# Designing a nanobody against an archaeal RNase P protein: a walk around one tyrosine

The most distinctive feature of this site is a helix tyrosine that offers a broad aromatic face, with greasy loop residues on one side and a cluster of positive charges on the other. It belongs to Ribonuclease P protein component 1 from a Euryarchaeota archaeon, and the chain shown may be one domain of it. RNase P is the enzyme that trims the leading end of precursor tRNAs. The binder is a nanobody (VHH), and both chains are numbered sequentially from their first residue. Every structure and every outcome below was computed, and no binding measurement stands behind any of them.

Target sequence: MISIMHMPWIGRELEVIGSFDPTYVGRKGLVVEETQRTLTINEEGRKICLPKQEINFKIDQEDVIIKGSYVLQRSEDRIHRKYRS

Starting nanobody: EVQLVESGGGLVQAGDSLRLSCTASGRTLSEYTSAWFRQAPGKEREFVSVINWYDGDTDYADSVRGRFSISADSAKNTVYLQMNSLKPEDTAVYYCAVINTLGPPGGVAESEVSHWGQGTQVTVSS

A model of the two together, with the target as the first chain:
Amino acid sequence: MISIMHMPWIGRELEVIGSFDPTYVGRKGLVVEETQRTLTINEEGRKICLPKQEINFKIDQEDVIIKGSYVLQRSEDRIHRKYRS
Amino acid sequence: EVQLVESGGGLVQAGDSLRLSCTASGRTLSEYTSAWFRQAPGKEREFVSVINWYDGDTDYADSVRGRFSISADSAKNTVYLQMNSLKPEDTAVYYCAVINTLGPPGGVAESEVSHWGQGTQVTVSS
């Protein structure tokens, strides 16, 4: 099974589970853009740009929580990252 | 139902090596973070080592750095702890742990653990 970490997130649902900025907590919507430092979601027709460094989030129905500070990289770099052996 | 089963514990002498294994059922470990903790008699459970399955990054408690090595085998759904140059102070029950949060492989707090194994005893005699 391919980990969600090795998949594109555009078009998938993102939910912010935690943040030091409480205004981000609970934001939920389809990812429309991923940059090195941000994830932009469409929440009920409104685009919200989320700084990766400040959020912990889930993608779709996966139970893993991703610390955004761990994925400060372009989408293609995250998807193709090699396991360090 | 997630179960973590540790094995490989035992009685050894100082300077010996042991390899612990932790095999999961009911969950594919390769989507998460795996860790080892240990609890010596009369002490609080302490962090030993962590591995992020996503990229294989690891971290260790200072007391074991250079002597212990954590590794993972996704085909067997198993995480290992290779313990070299064992000392009497390494005597403890060793616990496998799963953390549902993927983050930098810094030290892991007990409060972050989503599931624990039953533990395996390691006893190091002088």
């Amino acid at each position: 099974m391919i980990s969600i970490m090795h998949m594109p997130w555009i078009g998938r649902e993102l939910e912010v589970i935690g943040s030091f900025d409480p205004t981000y907590v609970g934001r939920k919507g389809l990812v429309v853009e991923e940059t090195q430092r941000t994830l932009t979601i469409n929440e009920e027709g409104r685009k919200i740009c989320l700084p990766k460094q400040e959020i912990n989030f889930k993608i779709d129905q996966e139970d893993v929580i991703i610390k955004g500070s761990y994925v400060l990289q372009r989408s293609e770099d995250r998807i193709h990252r090699k396991y360090r052996s | 139902e997630v179960q973590l089963v540790e094995s490989g514990g035992g009685l050894v002498q100082a300077g010996d090596s042991l390899r612990l294994s932790c095999t999961a059922s009911g969950r594919t470990l390769s989507e998460y973070t795996s860790a080892w903790f240990r609890q010596a008699p009369g002490k609080e459970r302490e962090f030993v080592s962590v591995i992020n399955w996503y990229d294989g990054d690891t971290d260790y408690a200072d007391s074991v750095r250079g002597r212990f090595s954590i590794s993972a085998d996704s085909a067997k759904n198993t995480v290992y702890l290779q313990m070299n140059s064992l000392k009497p102070e390494d005597t403890a029950v060793y616990y496998c742990a799963v953390i549902n949060t993927l983050g930098p492989p810094g030290g892991v707090a007990e409060s972050e653990v989503s599931h624990w194994g039953q533990g395996t005893q390691v006893t190091v005699s002088s």

The tyrosine is Y70 of the target. In the starting model, three binder loops gathered around it. From CDR3, L102 and P104 lay against Y70, while the backbones of N100 and L102 hydrogen-bonded to the target backbone at I65, and L102 also did so at K67. From CDR2, N52, Y54 and D55 reached Y70, and D55 and D57 formed salt bridges with R81, D57 also with R84. From CDR1, R27 and Y32 both engaged the target's D63. One awkward spot stood out: the binder's E31 sat near the target's E62, negative beside negative.

## CDR3 over I65, K67 and Y70

The first variant was L102I. In the parent, the L102 side chain rested on the target's M5, V64 and Y70, while its backbone paired with I65 and K67. The swap kept the residue greasy and the same size, but moved the branch closer to the backbone. It was predicted to bind much more tightly, and I102 joined the parent. The new side chain kept every contact of the old one, and D55 now also rested on Y70. The contacts alone don't account for so large a gain; a better fit of the branched shape is only an inference.

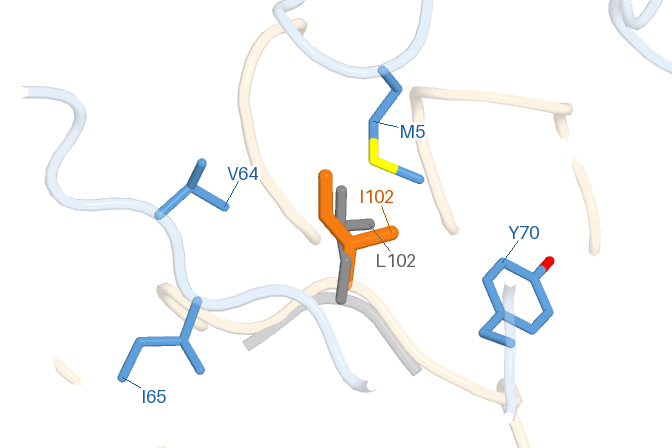
Close-up of L102I, with the old side chain in gray, the new one in orange and the target's M5, V64, I65 and Y70 in blue. These views use one predicted model apiece and draw its polar contacts as dashes; a bond that most other predictions lack is treated as absent in the text.

Next came E31N/N52Q/T101I/G107P. E31 was the residue facing E62, N52 hydrogen-bonded to Y70, T101 lay against I65 and K67, and G107 had no lasting contact with the target. The combination was computed to be favorable, a plain gain, and all four swaps were carried forward. N31 now grazed I2, S3 and V64, Q52 rested on Y70 without the hydrogen bond, and I101 leaned on K67. There were losses too: D55 let go of Y70's face, and E112 gave up its salt bridge with K67. Removing a negative charge from beside E62 probably helped, but with four swaps made together, none can claim the credit.

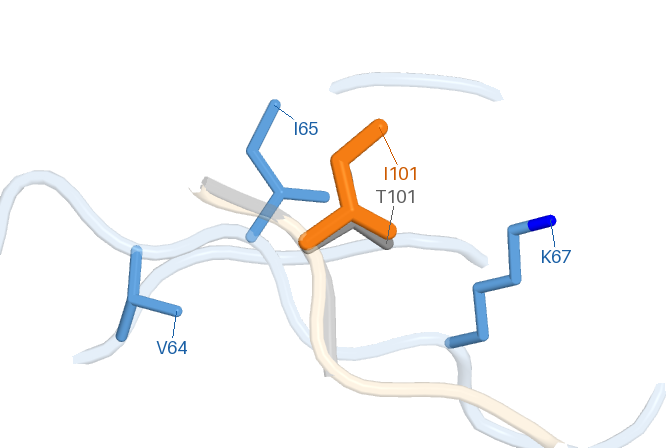
Close-up of T101I, with V64, I65 and K67 of the target.

The third variant was P104V, a single swap. P104 lay against the target's K67 and Y70 in the parent, and valine is also greasy but lacks proline's rigid ring. This one was predicted to destabilize the complex severely, so the parent stayed as it was. The model could not place the variant reliably, which leaves no new contacts to read. Losing proline's stiffness may have loosened the loop, though that is an inference.

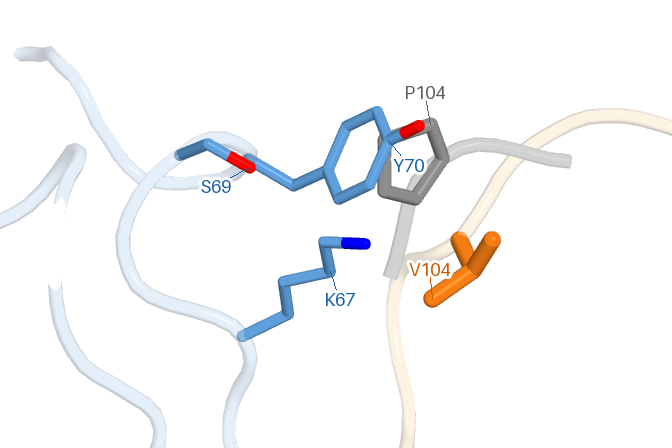
Close-up of P104V, with K67, S69 and Y70 of the target.

## CDR2 and CDR1 near D63, R81 and Y83

G56N moved the work to CDR2. G56 has no side chain and only grazed the target's Y83 and R84, so asparagine brought a new polar group to that edge. The swap was expected to hurt badly, and the parent was kept. N56 did settle against Y83, so the model gained a contact and still came out far behind. A likely reason is that glycine allows the backbone shapes that other residues resist.

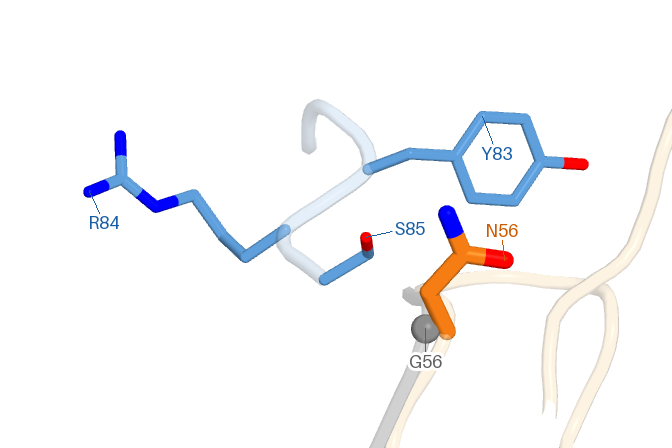
Close-up of G56N, with Y83, R84 and S85 of the target.

In CDR1, the next variant was Y32H. The parent's Y32 hydrogen-bonded to D63 and laid its ring over D63 and V64. Histidine is also a ring that can hydrogen-bond, but it is smaller and more polar. The variant was predicted to bind far more weakly, and Y32 stayed. No dependable placement came out of the model, so the new contacts are unknown. The inference is that histidine covers V64 less well than the larger tyrosine ring.

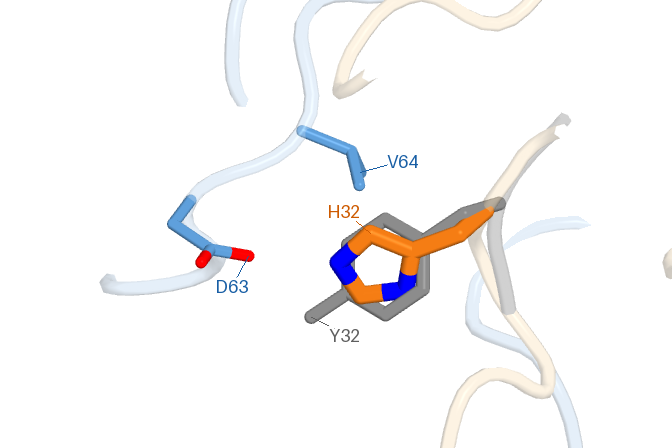
Close-up of Y32H, with D63 and V64 of the target.

D55R/I101L paired a charge reversal in CDR2 with a small reshaping in CDR3. D55 made a salt bridge with R81, hydrogen-bonded to Y70 and paired its backbone with that of R84; I101 rested on K67. Together, the two swaps were computed to be neutral, and the parent was not changed. R55 gave up the salt bridge and sat near R81 with the same charge, but it lay across Y70 and R81 and hydrogen-bonded to Q73 and to the backbone of Y70. L101 touched I65 as well as K67, N31 rested on S3, and D57 hydrogen-bonded to Y70. The new contacts may have paid for the lost charge pairing, but the pair can't be split into separate effects.

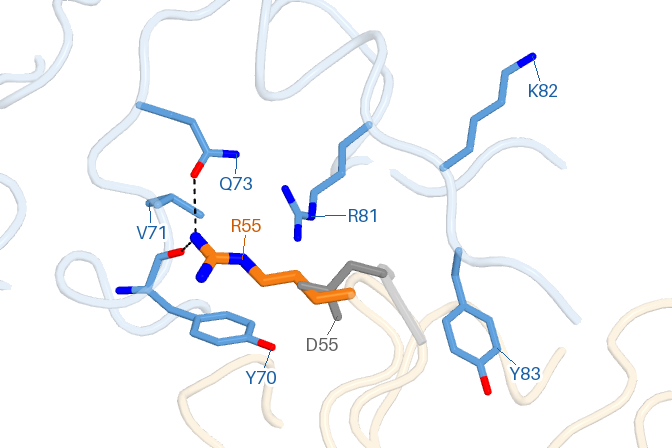
Close-up of D55R, with Y70, V71, Q73, R81, K82 and Y83 of the target.

T28M tested a CDR1 position with no lasting target contact. Methionine is longer and greasier than threonine, so it had a chance to reach something new. It was expected to make essentially no difference, and T28 was retained. M28 found no lasting contact either, which fits the flat result.

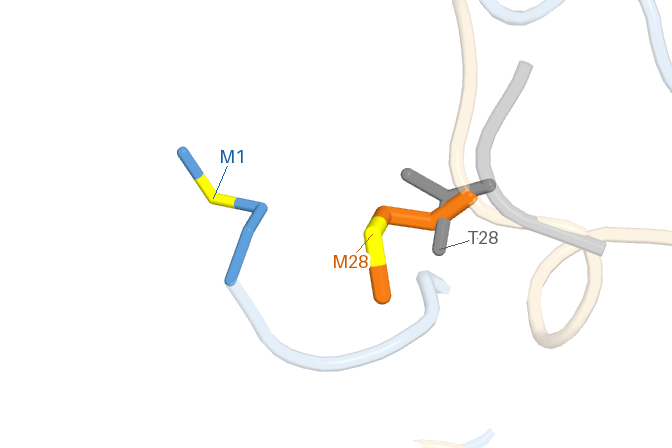
Close-up of T28M, with M1 of the target.

## The CDR3 turn and the CDR2 tyrosine around Y70

P104V/P105R returned to the CDR3 turn. In the parent, P104 lay against K67 and Y70, and P105 lay against Y70. The double swap replaced two stiff residues with a greasy one and a long, positively charged one. It was predicted to stabilize the complex, a plain improvement, and V104 and R105 both entered the parent. V104 only skimmed K67, R105 covered Y70, and D55 regained its contact with Y70's face. P104V alone had failed on this same parent, so adding P105R made the difference. The likely reason is that arginine's long side chain can rest on an aromatic ring.

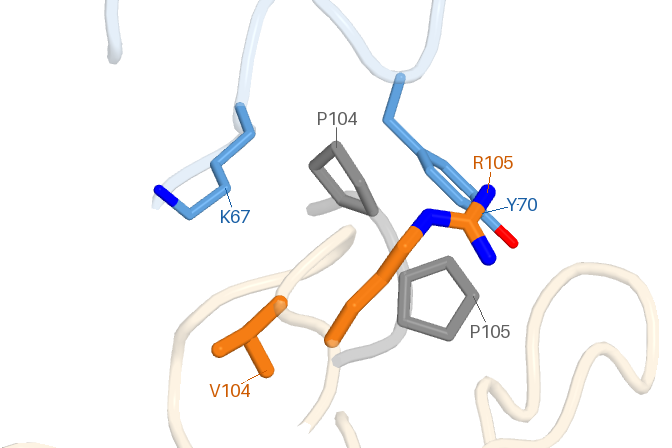
Close-up of P104V/P105R, with the old binder laid onto the new pose, and K67 and Y70 of the target.

R27S/Y54F changed one residue in CDR1 and one in CDR2. R27 held a salt bridge with D63. Y54 touched M5, H6, Y70 and R81, and hydrogen-bonded to Q73 and to the backbone of R78. The variant was predicted to bind more weakly, a clear but not extreme loss, and the parent stood. S27 reached nothing lasting, while F54 kept the greasy contacts and added R78 but lost both hydrogen bonds. I51 also came to rest on Y83. Either the lost charge pair or the lost hydroxyl could be to blame, and this variant can't say which.

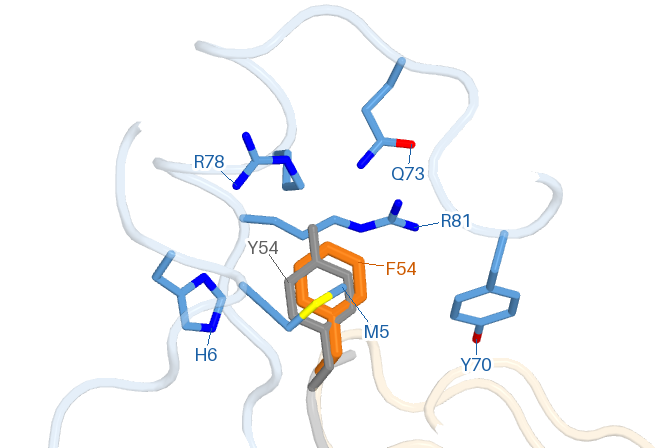
Close-up of Y54F, with M5, H6, Y70, Q73, R78 and R81 of the target.

G103V put a branched side chain on a glycine that lightly touched K67 and Y70. It was computed to be strongly unfavorable, and G103 stayed. The model lost its grip on the pose, so there are no contacts to compare. As at G56, the probable cause is lost backbone freedom, or simply too little room for a side chain.

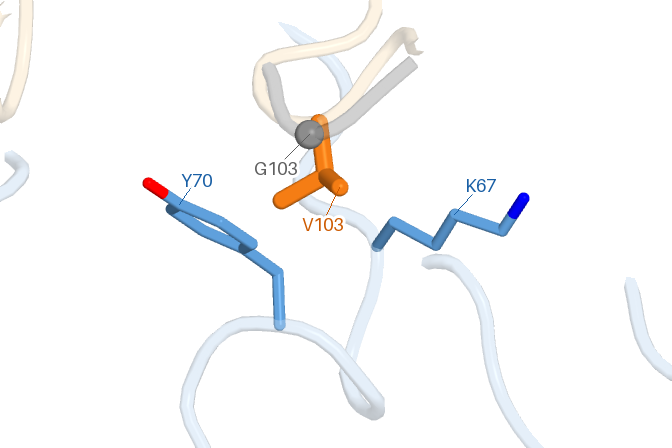
Close-up of G103V, with K67 and Y70 of the target.

D55K/G56I/I101Y/V104E was a broader change. D55 had its salt bridge with R81, its contacts with Y70 and its backbone pairing with R84; G56 grazed Y83 and R84; I101 lay against I65 and K67; V104 skimmed K67. The set was expected to hurt badly, and nothing was carried over. K55 still touched Y70 and R81, but with matching charge near R81 and no backbone pairing with R84. I56 only grazed R84, Y101 kept its predecessor's contacts, and E104 lay against Y70. N31 gained a hydrogen bond to S3 and T28 touched M1, while Y54 lost its hydrogen bond to the R78 backbone. Positive charge beside R81 is a plausible cost, but four swaps share the result.

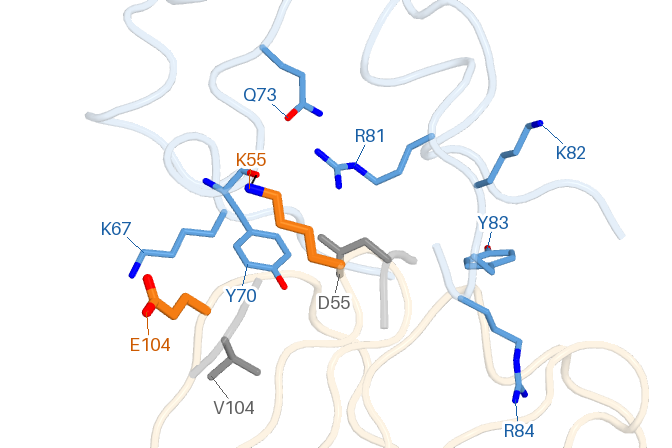
Close-up of D55K and V104E, with K67, Y70, Q73, R81, K82, Y83 and R84 of the target.

N31E/I101T/V104P/P107G put back four residues of the starting design. N31 grazed S3 and V64, I101 lay against I65 and K67, V104 skimmed K67, and P107 touched nothing lasting. The combination was predicted to destabilize the complex severely, and the parent remained. E31 was again beside E62, T101 kept K67 but lost I65, P104 still only skimmed K67, and G107 stayed clear of the target. The renewed charge clash is one likely contributor, though the swaps weren't separated.

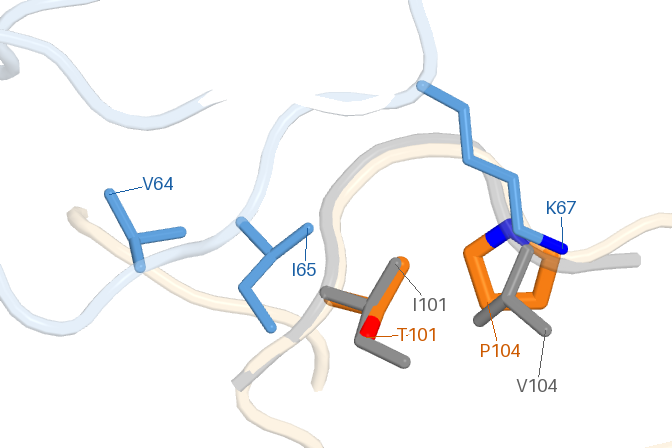
Close-up of I101T and V104P, with V64, I65 and K67 of the target.

## From I65 to R81, across all three loops

I101V trimmed a greasy side chain slightly. I101 rested on I65 and K67, and valine keeps the branched shape with one carbon fewer. The swap was computed to be neutral, so I101 was kept. V101 touched the same two residues, which suggests that the position needs greasiness more than an exact size.

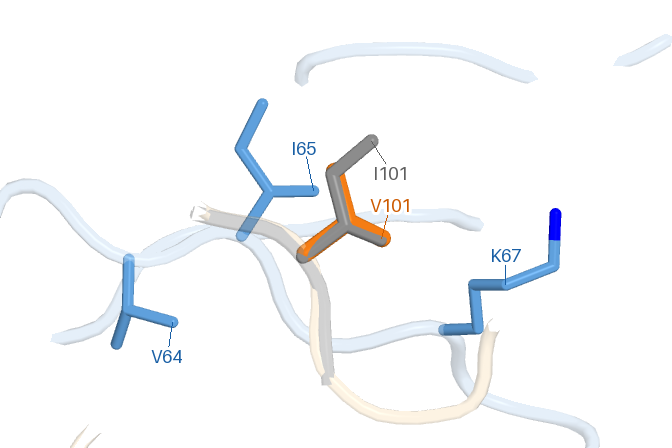
Close-up of I101V, with V64, I65 and K67 of the target.

Y32F/D55A/I102V/G103R touched four contact positions at once. Y32 covered D63 and V64 and hydrogen-bonded to D63, D55 served R81, Y70 and R84, I102 lay on M5, V64 and Y70, and G103 grazed K67 and Y70. This variant was predicted to bind far more weakly, and the parent was unchanged. No trustworthy pose emerged. Filling G103 had already failed with valine, so G103R is a reasonable suspect, but the other three swaps can't be cleared.

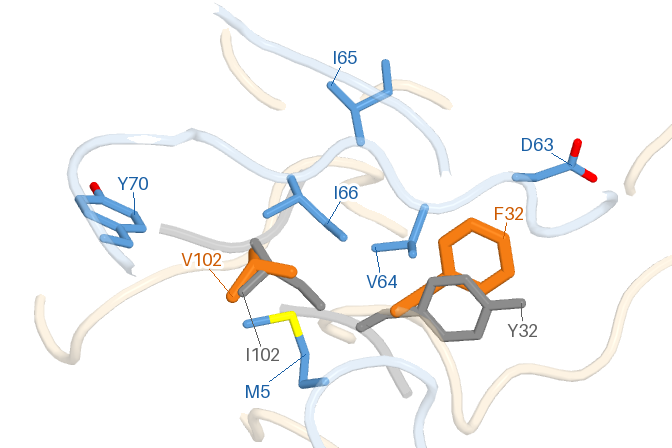
Close-up of I102V and Y32F, with M5, D63, V64, I65, I66 and Y70 of the target.

Y54T removed the aromatic ring from CDR2 altogether. Y54 touched M5, H6, Y70 and R81 and hydrogen-bonded to Q73 and the R78 backbone. Threonine keeps a hydroxyl on a much shorter side chain. The swap was expected to hurt badly, and Y54 stayed. T54 reached only I2 and M5, and D55 lost both its contact with Y70's face and its backbone pairing with R84. The short side chain probably can't span what the tyrosine did.

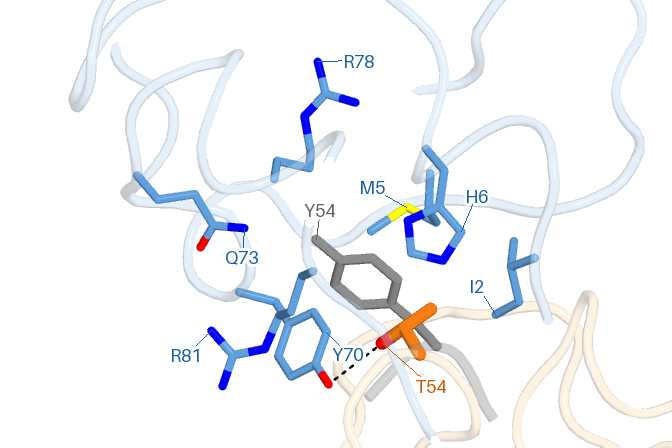
Close-up of Y54T, with I2, M5, H6, Y70, Q73, R78 and R81 of the target.

R27S then appeared alone. R27 formed the salt bridge with D63, and serine is too short and uncharged to replace it. The variant was predicted to bind about as tightly as the parent, which was left as it was. S27 had no lasting contact, so the salt bridge seems to have added little, perhaps because freeing both charges from water cost as much as pairing them returned. This also shifts suspicion for the earlier R27S/Y54F loss toward Y54F.

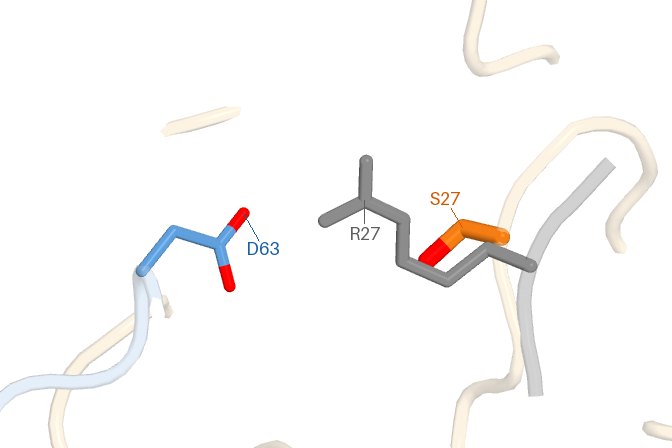
Close-up of R27S, with D63 of the target.

I102A cut back the side chain that rested on M5, V64 and Y70. Alanine is still nonpolar but far smaller. It was computed to be strongly unfavorable, and I102 stayed. The model gave no reliable pose, and the likely reason is the loss of greasy bulk in the middle of the contact.

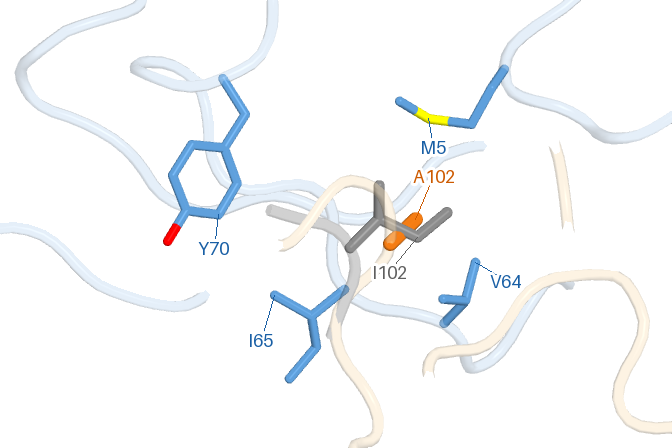
Close-up of I102A, with M5, V64, I65 and Y70 of the target.

The best design was therefore the parent that took in P104V/P105R, on top of L102I and E31N/N52Q/T101I/G107P. It is predicted to bind much more tightly than the starting nanobody, and the model places its interface with confidence.

Final nanobody: EVQLVESGGGLVQAGDSLRLSCTASGRTLSNYTSAWFRQAPGKEREFVSVIQWYDGDTDYADSVRGRFSISADSAKNTVYLQMNSLKPEDTAVYYCAVINIIGVRGPVAESEVSHWGQGTQVTVSS

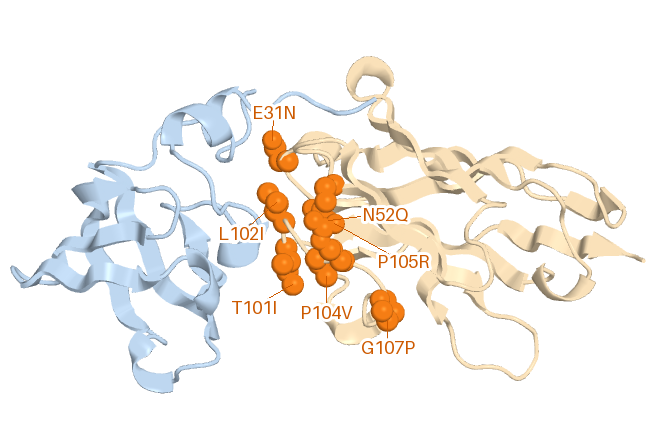
The whole final complex, with the target in pale blue, the binder in pale orange and the side chains that differ from the start as orange spheres.

## What this target wants from a binder

The predictions favor a greasy, branched side chain at position 102, over M5, V64 and Y70. Isoleucine beat leucine, alanine failed, and valine was seen only in a failed group. Position 101, beside I65 and K67, also favors a greasy residue, with isoleucine and valine equivalent.

Y54 needs both its ring and, probably, its hydroxyl: threonine cost a great deal, and phenylalanine came with a loss that R27S alone did not reproduce. Y32 looks similarly important over D63 and V64, since histidine failed. An arginine at 105 suits the face of Y70, at least beside V104, which failed without it.

D55 is a sound choice near R81. Arginine was tolerated there alongside I101L, while lysine and alanine appeared only in failed groups. Positions 27 and 28 seem free to vary, at least to the residues tried. The separate contributions of N31, Q52 and P107 remain unknown.

What the predictions advise against is a side chain at G56 or G103, and a small residue at 54 or 102. Negative charge near E62 is also best avoided, though that lesson rests only on grouped swaps.